Engineer: How does an antibody grip a site where exposed loops mix proline, valine and aromatic side chains with an arginine, beside a helix bearing acidic groups? That is the surface on this 2'-5' RNA ligase family protein from Actinomycetes.

The target sequence is: MPAASTASEGMSVGVILGFPPAIAKELQRWRASFGDPMAGVVPAHITLVTTTLTDDWEATREHVRKVARSQSPFMVTISGTGTFRPVSPVVYINVEEGFDACVDLHRKLQTGPLERELPFSYHPHVTIAHDVAPESLDEAETVLESYRATFPVVSMGLYEHDAEGIWQLREELDFGTETDDDGGTGGTKTAADAGANGATAPH

The starting antibody Fv is: VH: QVQLVESGGNVVQPGRSLRLSCTASGFTFSDYNMHWVRQAPDKGLEWVAIIDNKGGRTFYADSVKGRFTISRDNSKDTLYLQMNSLRAEDTAVYYCAKMLGSTGSEYGMDVWGQGTTVTVSS VL: DIQMTQSPSTLSASVGDRVTITCRASQSISSYFAWYQQKPGKAPKLLIYKASSLQSGVPSRFSGSGSGTEFTLTISGLQPDDFATYYCQQFYLGGTFGQGTKVEIK

The two are predicted to dock like this:
């Protein structure tokens, strides 16, 4: 029997939407207040593609880049709480505006090298409490029931799930713009470039 | 009147597959999380699986994980349990049950079907 | 899976007695908890939901209490109709049942 002792046999990847720095910081403070042990380590996000095994990293990267280039920036509104209990001990904030864009991105991304059958329908959301005391889940659902924030989303992040089970950002992929490679209007790319790079929450 | 009716129970050999159905009436099916629960002859209740009201999330007992799949079709007011790789230990009456309350805030199952019997034997 | 441990497994009591059944969770589950009654050949019947709320149509001699890890079903003034098996269930994650308590009436 041949020994297949490589450092990694296939890779687990995910794709997420991050938030502008002010929103990200606000959500991280709430997550910390509910006792989420990962609040200072994993930023708040909307998942587009959850844990997906791939054996062709370069094809995967190119696929995700292609989808990103085909997407225009869009507005997201997150508002109001929900829970997956008792299916899962999670309280989350709903996505209102931008819901269909998230669903469309998910559908485009779940093709080719990332194609898989999911046991559930995709539903975009922002997890704000998980792996905390039951009473803290109750508090999160109540305290944030009136929460509302609206912001533009200009990029998505490609993550790899490492051997320790930690998600590592491998690439932040800017969405396309209406005015691509256009040098004819005197430097318009600078404004679009600034908008594309400034909206994502870093680690 | 609120009602759940299970069907699809049968006598099958080990290793085979079976699909159970549970038809709901008298309430807005798509508002409620649903469970499958089973009870072997002369034994206690054993929880099997849950699916949320939209069908987007599921959770399984360790004893059936990887072999059973819970699903729902809200346009037909029907809950399903696909049972693969059946074992003698899966022999039981299978109940579907509706959670009380349309959110997750009232914890209990207030409406149960009459059950459908699955027998797995050689 | 979250383990739910009922005690006692069986109890015998006379009509009119006050009986108590206990259920202990392997971790805190807040009040995400219910009690059921089951008679032979029938589906279970919900008695208590959300740990302490009496289900419609259930006699007031049944009551539930507890939160966190320990829960109690009390039957005050046991009746002949209360001969049955009783189950607890958690709803923090999934819906694990306790192993049951058979109440035998003398």
């Amino acid at each position: 029997m041949p020994a297949a002792s490589t450092a990694s046999e296939g890779m687990s990847v995910g794709v997420i939407l991050g938030f502008p720095p002010a929103i990200a910081k606000e959500l991280q403070r709430w997550r910390a207040s509910f006792g989420d042990p990962m609040a200072g380590v994993v930023p708040a996000h909307i998942t587009l593609v959850t844990t997906t095994l791939t054996d062709d990293w370069e094809a995967t990267r190119e696929h995700v880049r292609k989808v990103a280039r085909s997407q225009s920036p869009f507005m997201v509104t997150i508002s109001g709480t929900g829970t997956f209990r008792p299916v899962s001990p999670v309280v989350y904030i709903n996505v209102e505006e931008g819901f269909d864009a998230c669903v469309d991105l998910h559908r485009k991304l779940q093709t080719g090298p990332l194609e898989r059958e999911l046991p559930f329908s995709y539903h975009p959301h922002v997890t704000i409490a998980h792996d905390v005391a039951p009473e803290s889940l109750d508090e999160a659902e109540t305290v944030l029931e009136s929460y509302r924030a609206t912001f533009p989303v200009v990029s998505m992040g490609l993550y790899e799930h490492d051997a320790e089970g930690i998600w590592q950002l491998r690439e932040e992929l800017d969405f396309g713009t209406e005015t691509d490679d256009d040098g004819g209007t005197g430097g318009t790319k600078t404004a679009a470039d600034a908008g594309a790079n400034g909206a994502t929450a870093p680690h | 009147q609120v009602q759940l009716v299970e069907s699809g129970g049968n006598v099958v050999q080990p290793g085979r597959s079976l699909r159970l159905s549970c038809t709901a009436s008298g309430f807005t099916f798509s508002d409620y999380n649903m469970h499958w629960v089973r009870q072997a002859p002369d034994k206690g209740l054993e929880w099997v699986a849950i699916i949320d009201n939209k069908g987007g999330r599921t959770f399984y007992a360790d004893s059936v994980k990887g072999r059973f799949t819970i699903s729902r079709d809200n346009s037909k007011d029907t809950l399903y349990l696909q049972m693969n790789s059946l074992r003698a230990e899966d022999t039981a009456v299978y109940y579907c049950a509706k959670m009380l309350g349309s959110t997750g805030s009232e914890y209990g199952m207030d409406v149960w079907g009459q059950g459908t019997t699955v027998t797995v034997s050689s | 899976d979250i383990q739910m441990t009922q005690s006692p497994s069986t109890l015998s009591a006379s009509v009119g007695d006050r009986v108590t059944i206990t259920c202990r969770a392997s971790q805190s589950i807040s009040s995400y908890f219910a009690w059921y009654q089951q008679k032979p050949g029938k589906a279970p019947k919900l008695l208590i939901y959300k740990a302490s709320s009496l289900q419609s149509g259930v006699p007031s001699r049944f009551s539930g209490s507890g939160s966190g890890t320990e829960f109690t079903l009390t039957i005050s003034g046991l009746q002949p109709d209360d001969f049955a098996t009783y189950y607890c269930q958690q709803f923090y994650l999934g819906g694990t049942f306790g192993q049951g308590t058979k109440v035998e009436i003398k």

Analyst: It has to cover nonpolar surface while satisfying the charges nearby. All structures and binding effects discussed here are calculated, not measured. Numbering runs sequentially along each chain, and residues not marked heavy or light belong to the target.

Engineer: What does heavy Arg57Asn, in CDR-H2, do?

Analyst: It gives a large predicted loss. Heavy Arg57 lies against the target's Phe84 and Val87, whereas the asparagine variant has no reliable binding pose. Asparagine may be too short to cover that patch. The starting design remains the parent sequence.

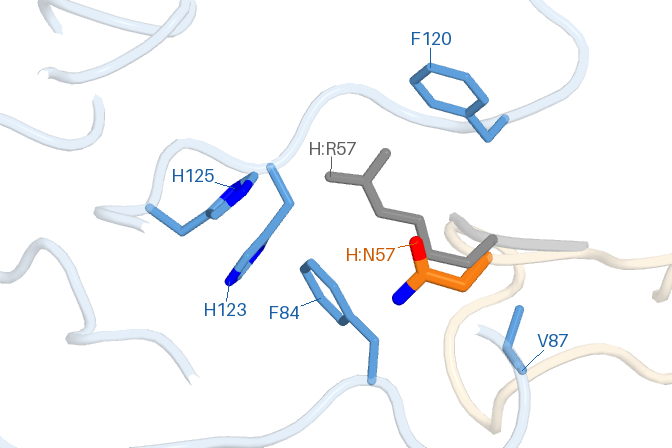
Heavy Arg57Asn laid onto the parent's pose near Phe84 and Val87, with the old side chain gray, the new one orange and target residues blue. The close-ups each come from a single predicted structure, whose polar contacts are dashed; a bond that most other predictions lack is treated as absent in the text.

Engineer: And light Gly94Trp, in CDR-L3?

Analyst: Predicted binding is much weaker. The glycine makes a backbone-to-backbone hydrogen bond with Pro86, and with tryptophan the complex cannot be placed with confidence. Such a close approach plausibly leaves no room for an indole.

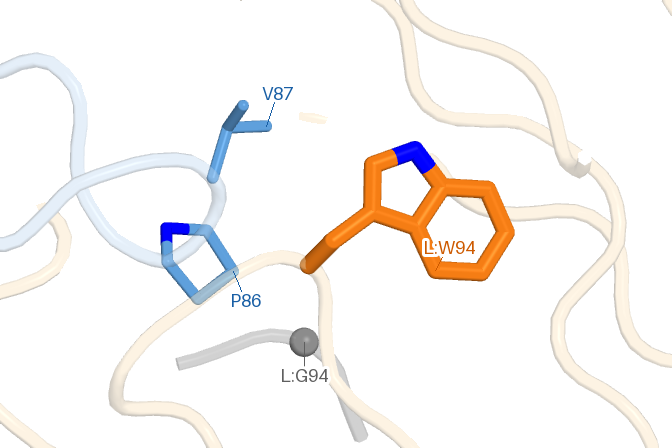
Light Gly94Trp with the target's Pro86 and Val87.

Engineer: How does heavy Arg57Trp fare?

Analyst: It is expected to reduce affinity sharply. No dependable pose replaces the arginine's contacts with Phe84 and Val87. Nonpolar bulk is apparently no substitute for a long, flexible, charged side chain.

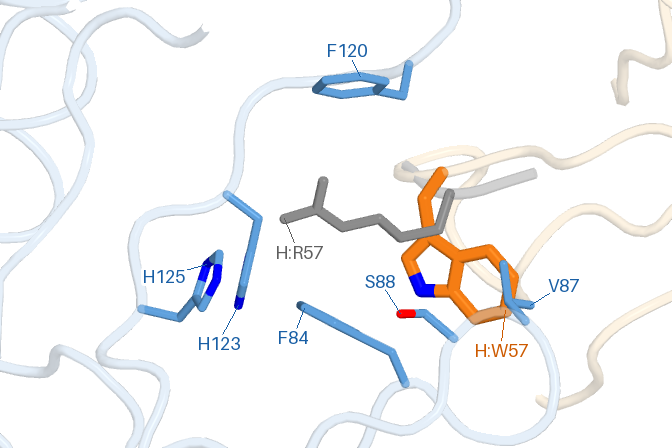
Heavy Arg57Trp laid onto the parent's pose near Phe84, Val87 and Phe120.

Engineer: What about heavy Lys54Asp, also in CDR-H2?

Analyst: That is a predicted gain, and it enters the parent sequence. Lysine and aspartate both only graze His123, so the contacts explain little. Removing a positive charge near the histidine may help.

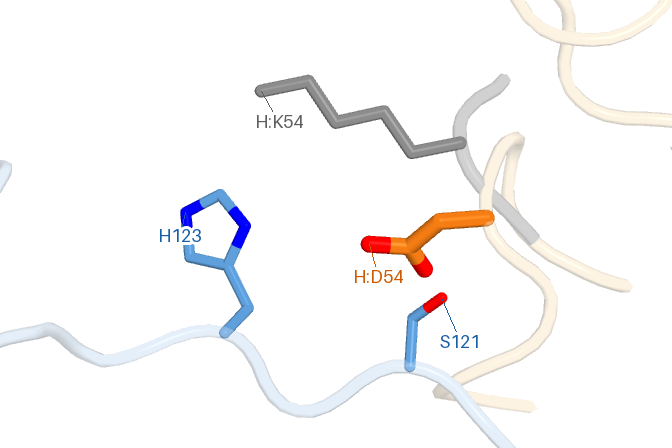
Heavy Lys54Asp with the target's Ser121 and His123.

Engineer: The next step is light Gly94Ser. What happens?

Analyst: Predicted binding is greatly reduced. Even this small side chain leaves no trustworthy pose in place of the one hydrogen-bonded to Pro86. Perhaps space is very tight, or the loop needs a backbone conformation that glycine adopts most easily.

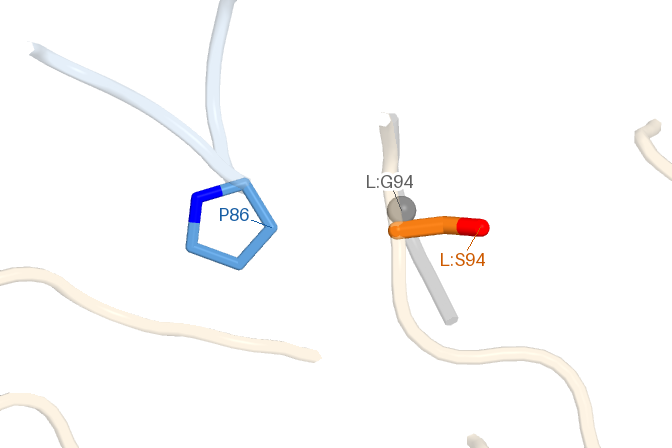
Light Gly94Ser beside the target's Pro86.

Engineer: What comes of heavy Thr103Gly, in CDR-H3?

Analyst: Predicted binding is essentially unchanged. Neither residue keeps a consistent contact with the target, and the threonine stays.

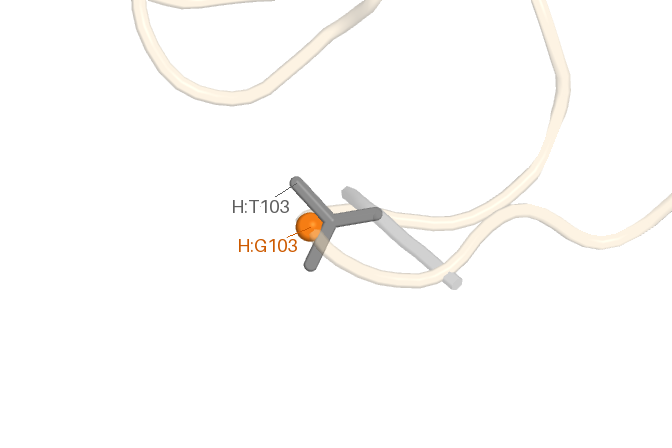
Heavy Thr103Gly, with no target residue close enough to draw.

Engineer: And heavy Asp54Phe?

Analyst: There is no clear predicted gain or loss. The ring rests against His123, which aspartate only brushes, but the extra contact brings no evident advantage. Since phenylalanine matches aspartate, the earlier gain may owe more to losing lysine than to adding an acid. The parent sequence keeps heavy Asp54.

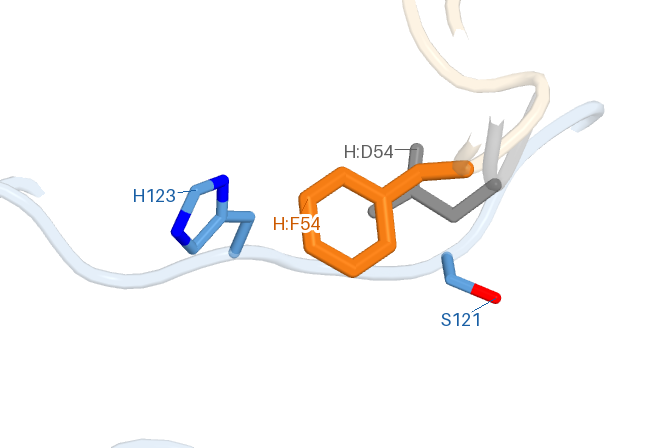
Heavy Asp54Phe with the target's Ser121 and His123.

Engineer: What does heavy Ile50Leu, in CDR-H2, do?

Analyst: Predicted binding is weaker, so isoleucine stays. Both isomers touch Pro86 and Val87, but with leucine, heavy Met99 and light Phe91 lose their contacts with Pro86. Moving the branch point seems to disturb the shared fit around that proline.

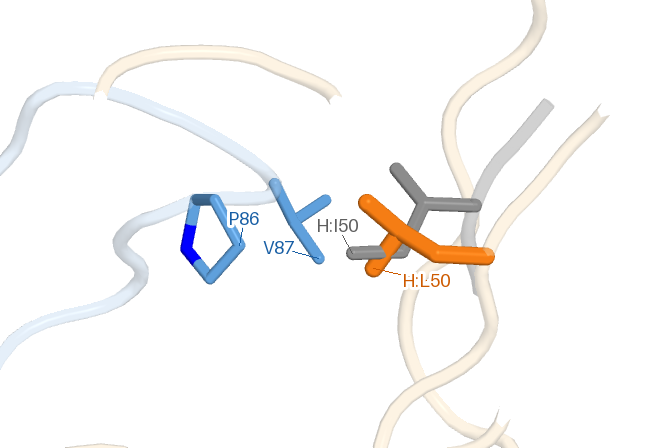
Heavy Ile50Leu with the target's Pro86 and Val87.

Engineer: How about light Phe91Leu, in CDR-L3?

Analyst: This is expected to enhance affinity, and it is carried forward. Phenylalanine sits against Pro86 while leucine scarcely reaches it, so direct contact does not account for the result. A smaller side chain might let the surrounding loops settle better.

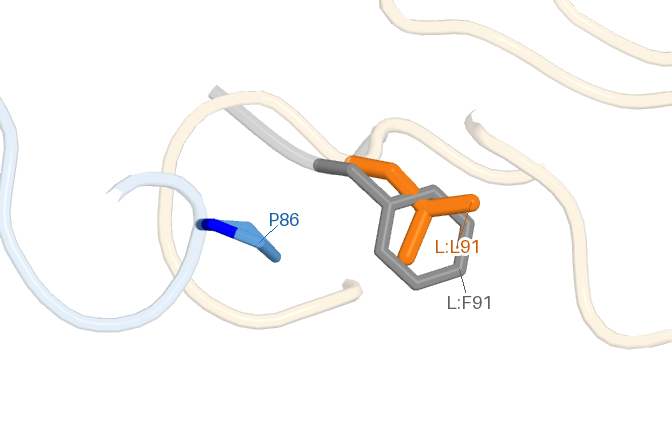
Light Phe91Leu beside the target's Pro86.

Engineer: What follows from light Ser30Arg, in CDR-L1?

Analyst: A large predicted loss. In the parent sequence, the serine hydrogen-bonds to Asp138. Arginine forms salt bridges with Asp138 and Glu141, but also brings its charge close to the target's Arg85. Light Tyr92 gains hydrogen bonds to Arg85, Asp138 and the Pro134 backbone, while light Tyr32 loses its hold on Asp138 and light Ser28 its bond to Glu135. Repulsion and the disrupted network probably outweigh the new pairings.

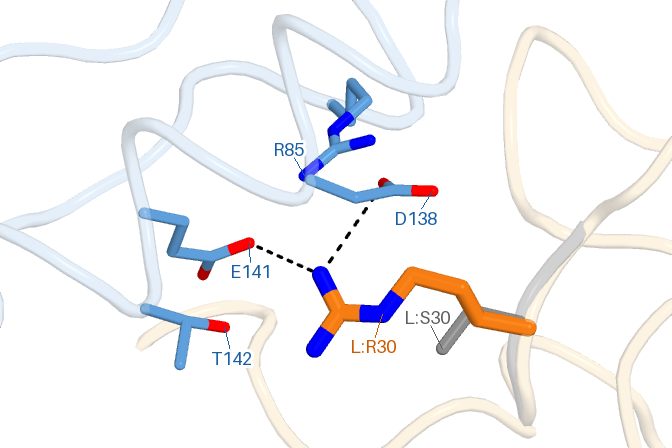
Light Ser30Arg, with the old binder laid onto the new pose, near Arg85, Asp138 and Glu141.

Engineer: What does heavy Thr103Gly do now that light Leu91 is present?

Analyst: Predicted binding stays about level. The position still makes no lasting target contact with either residue, and the mutation is not kept.

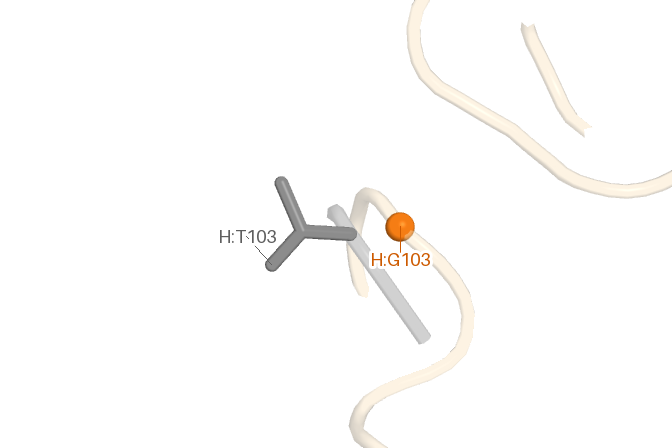
Heavy Thr103Gly, with no target residue within drawing range.

Engineer: And heavy Arg57Tyr?

Analyst: Predicted binding is far weaker, with no convincing pose to replace arginine's fit against Phe84 and Val87. Taken with asparagine and tryptophan, this suggests a need for arginine's reach, flexibility or charge, though these mutations cannot tell which.

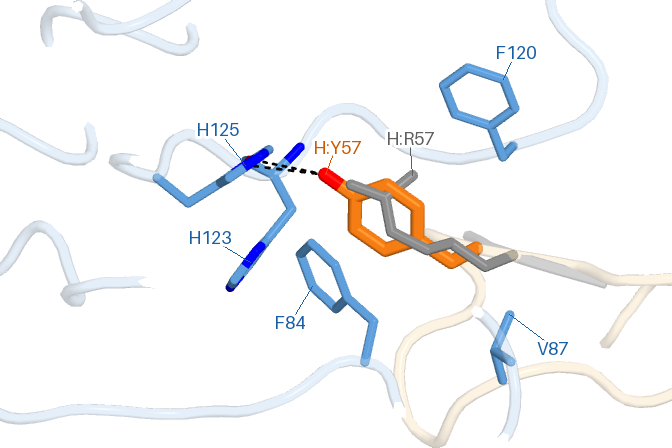
Heavy Arg57Tyr near the target's Phe84, Val87 and Phe120.

Engineer: What about light Gly94Arg?

Analyst: It brings a steep predicted loss. The backbone bond to Pro86 gives way to a glancing touch, heavy Met99 leaves Pro86, and light Tyr32 no longer lies against Arg85. Light Leu93 now meets Ser88 and Pro89, and heavy Gly56 makes a backbone bond with Ser121, but these apparently do not compensate. As with tryptophan and serine, a side chain here seems to spoil the close approach.

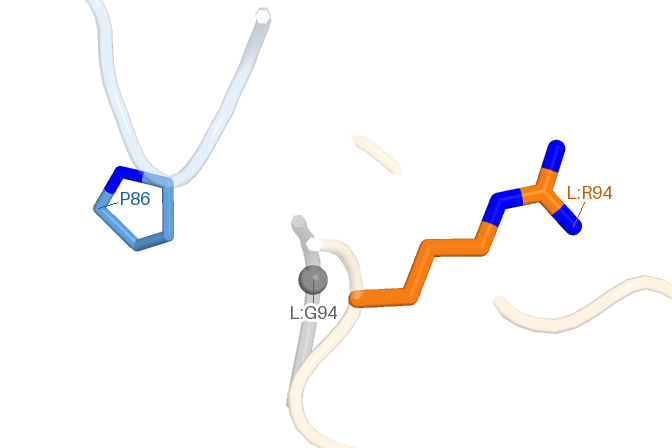
Light Gly94Arg beside the target's Pro86.

Engineer: How does light Phe33Leu, in CDR-L1, turn out?

Analyst: Predicted binding is improved, and the mutation joins the parent sequence. Neither residue holds a contact with the target, yet heavy Tyr107 now meets Arg85, light Ser30 meets Pro134, and light Leu91 closes onto Pro86. The effect is presumably indirect, through repacking beneath the loops.

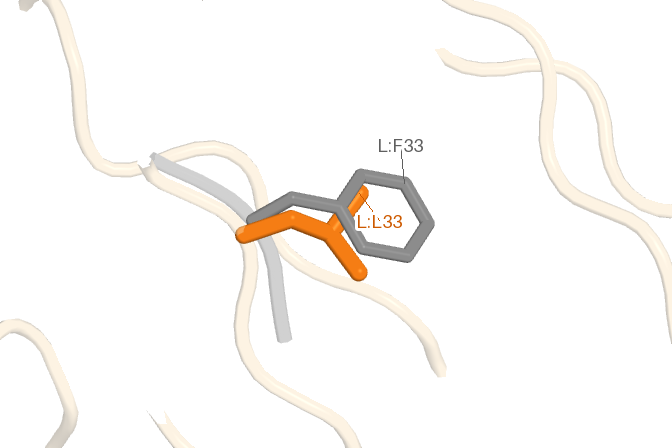
Light Phe33Leu, with no target residue close enough to draw.

Engineer: And heavy Thr103Gly with light Leu33 in place?

Analyst: Once more, predicted binding hardly moves. Both residues lack a stable target contact, so threonine is retained.

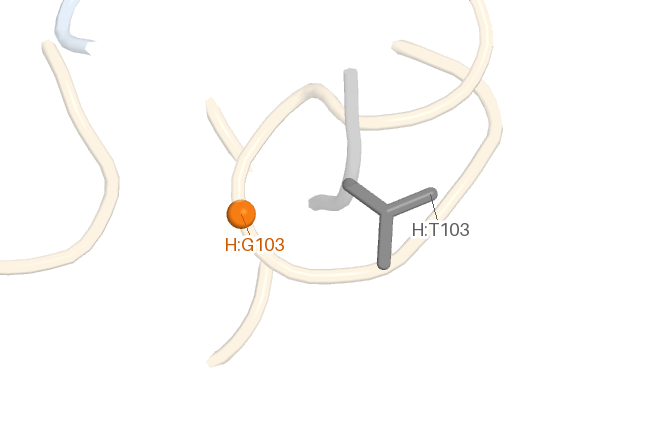
Heavy Thr103Gly, with the old binder laid onto the new pose and no target residue near enough to draw.

Engineer: Which design comes out best overall?

Analyst: The one combining heavy Lys54Asp with light Phe33Leu/Phe91Leu. Its predicted binding is much stronger than the starting design's, although confidence in the modelled interface is only moderate. In this model, heavy Asp54 also hydrogen-bonds to His123.

Its sequence is: VH: QVQLVESGGNVVQPGRSLRLSCTASGFTFSDYNMHWVRQAPDKGLEWVAIIDNDGGRTFYADSVKGRFTISRDNSKDTLYLQMNSLRAEDTAVYYCAKMLGSTGSEYGMDVWGQGTTVTVSS VL: DIQMTQSPSTLSASVGDRVTITCRASQSISSYLAWYQQKPGKAPKLLIYKASSLQSGVPSRFSGSGSGTEFTLTISGLQPDDFATYYCQQLYLGGTFGQGTKVEIK

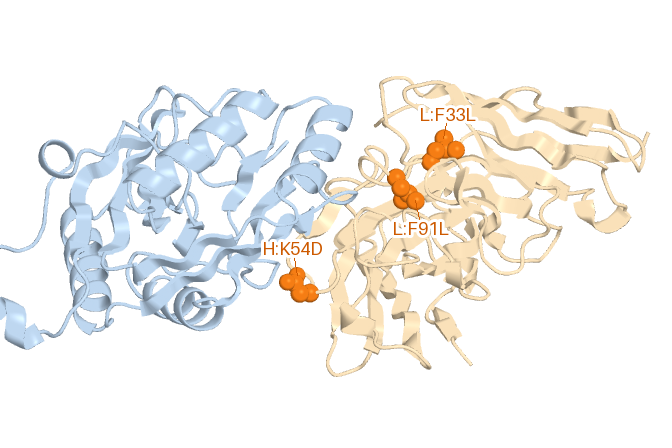
The whole final complex, with the target pale blue, the binder pale orange and side chains that differ from the start as orange spheres.

Engineer: So what does this target want from a binder?

Analyst: The predictions favor a close, largely nonpolar fit around Pro86 and Val87, supplied by heavy Ile50, Phe59, Met99 and Tyr107 and light Leu91. They favor arginine at heavy 57, across Phe84 and Val87, and glycine at light 94 for the backbone bond to Pro86.

Toward the helix, the modelled interface relies on neutral hydroxyl groups: light Ser28 bonds to Glu135, light Ser30 to Asp138, and light Tyr32 to Arg85 and Asp138, while light Tyr92 covers Pro89, Pro134 and Leu137. Leucine is preferred to phenylalanine at light 33 and 91. Heavy 54 accepts aspartate or phenylalanine, and heavy 103 is indifferent between threonine and glycine.

The predictions argue against replacing heavy Arg57 or light Gly94, against leucine at heavy 50 and lysine at heavy 54, and against arginine at light 30, where reaching the helix's acids also means approaching the target's Arg85.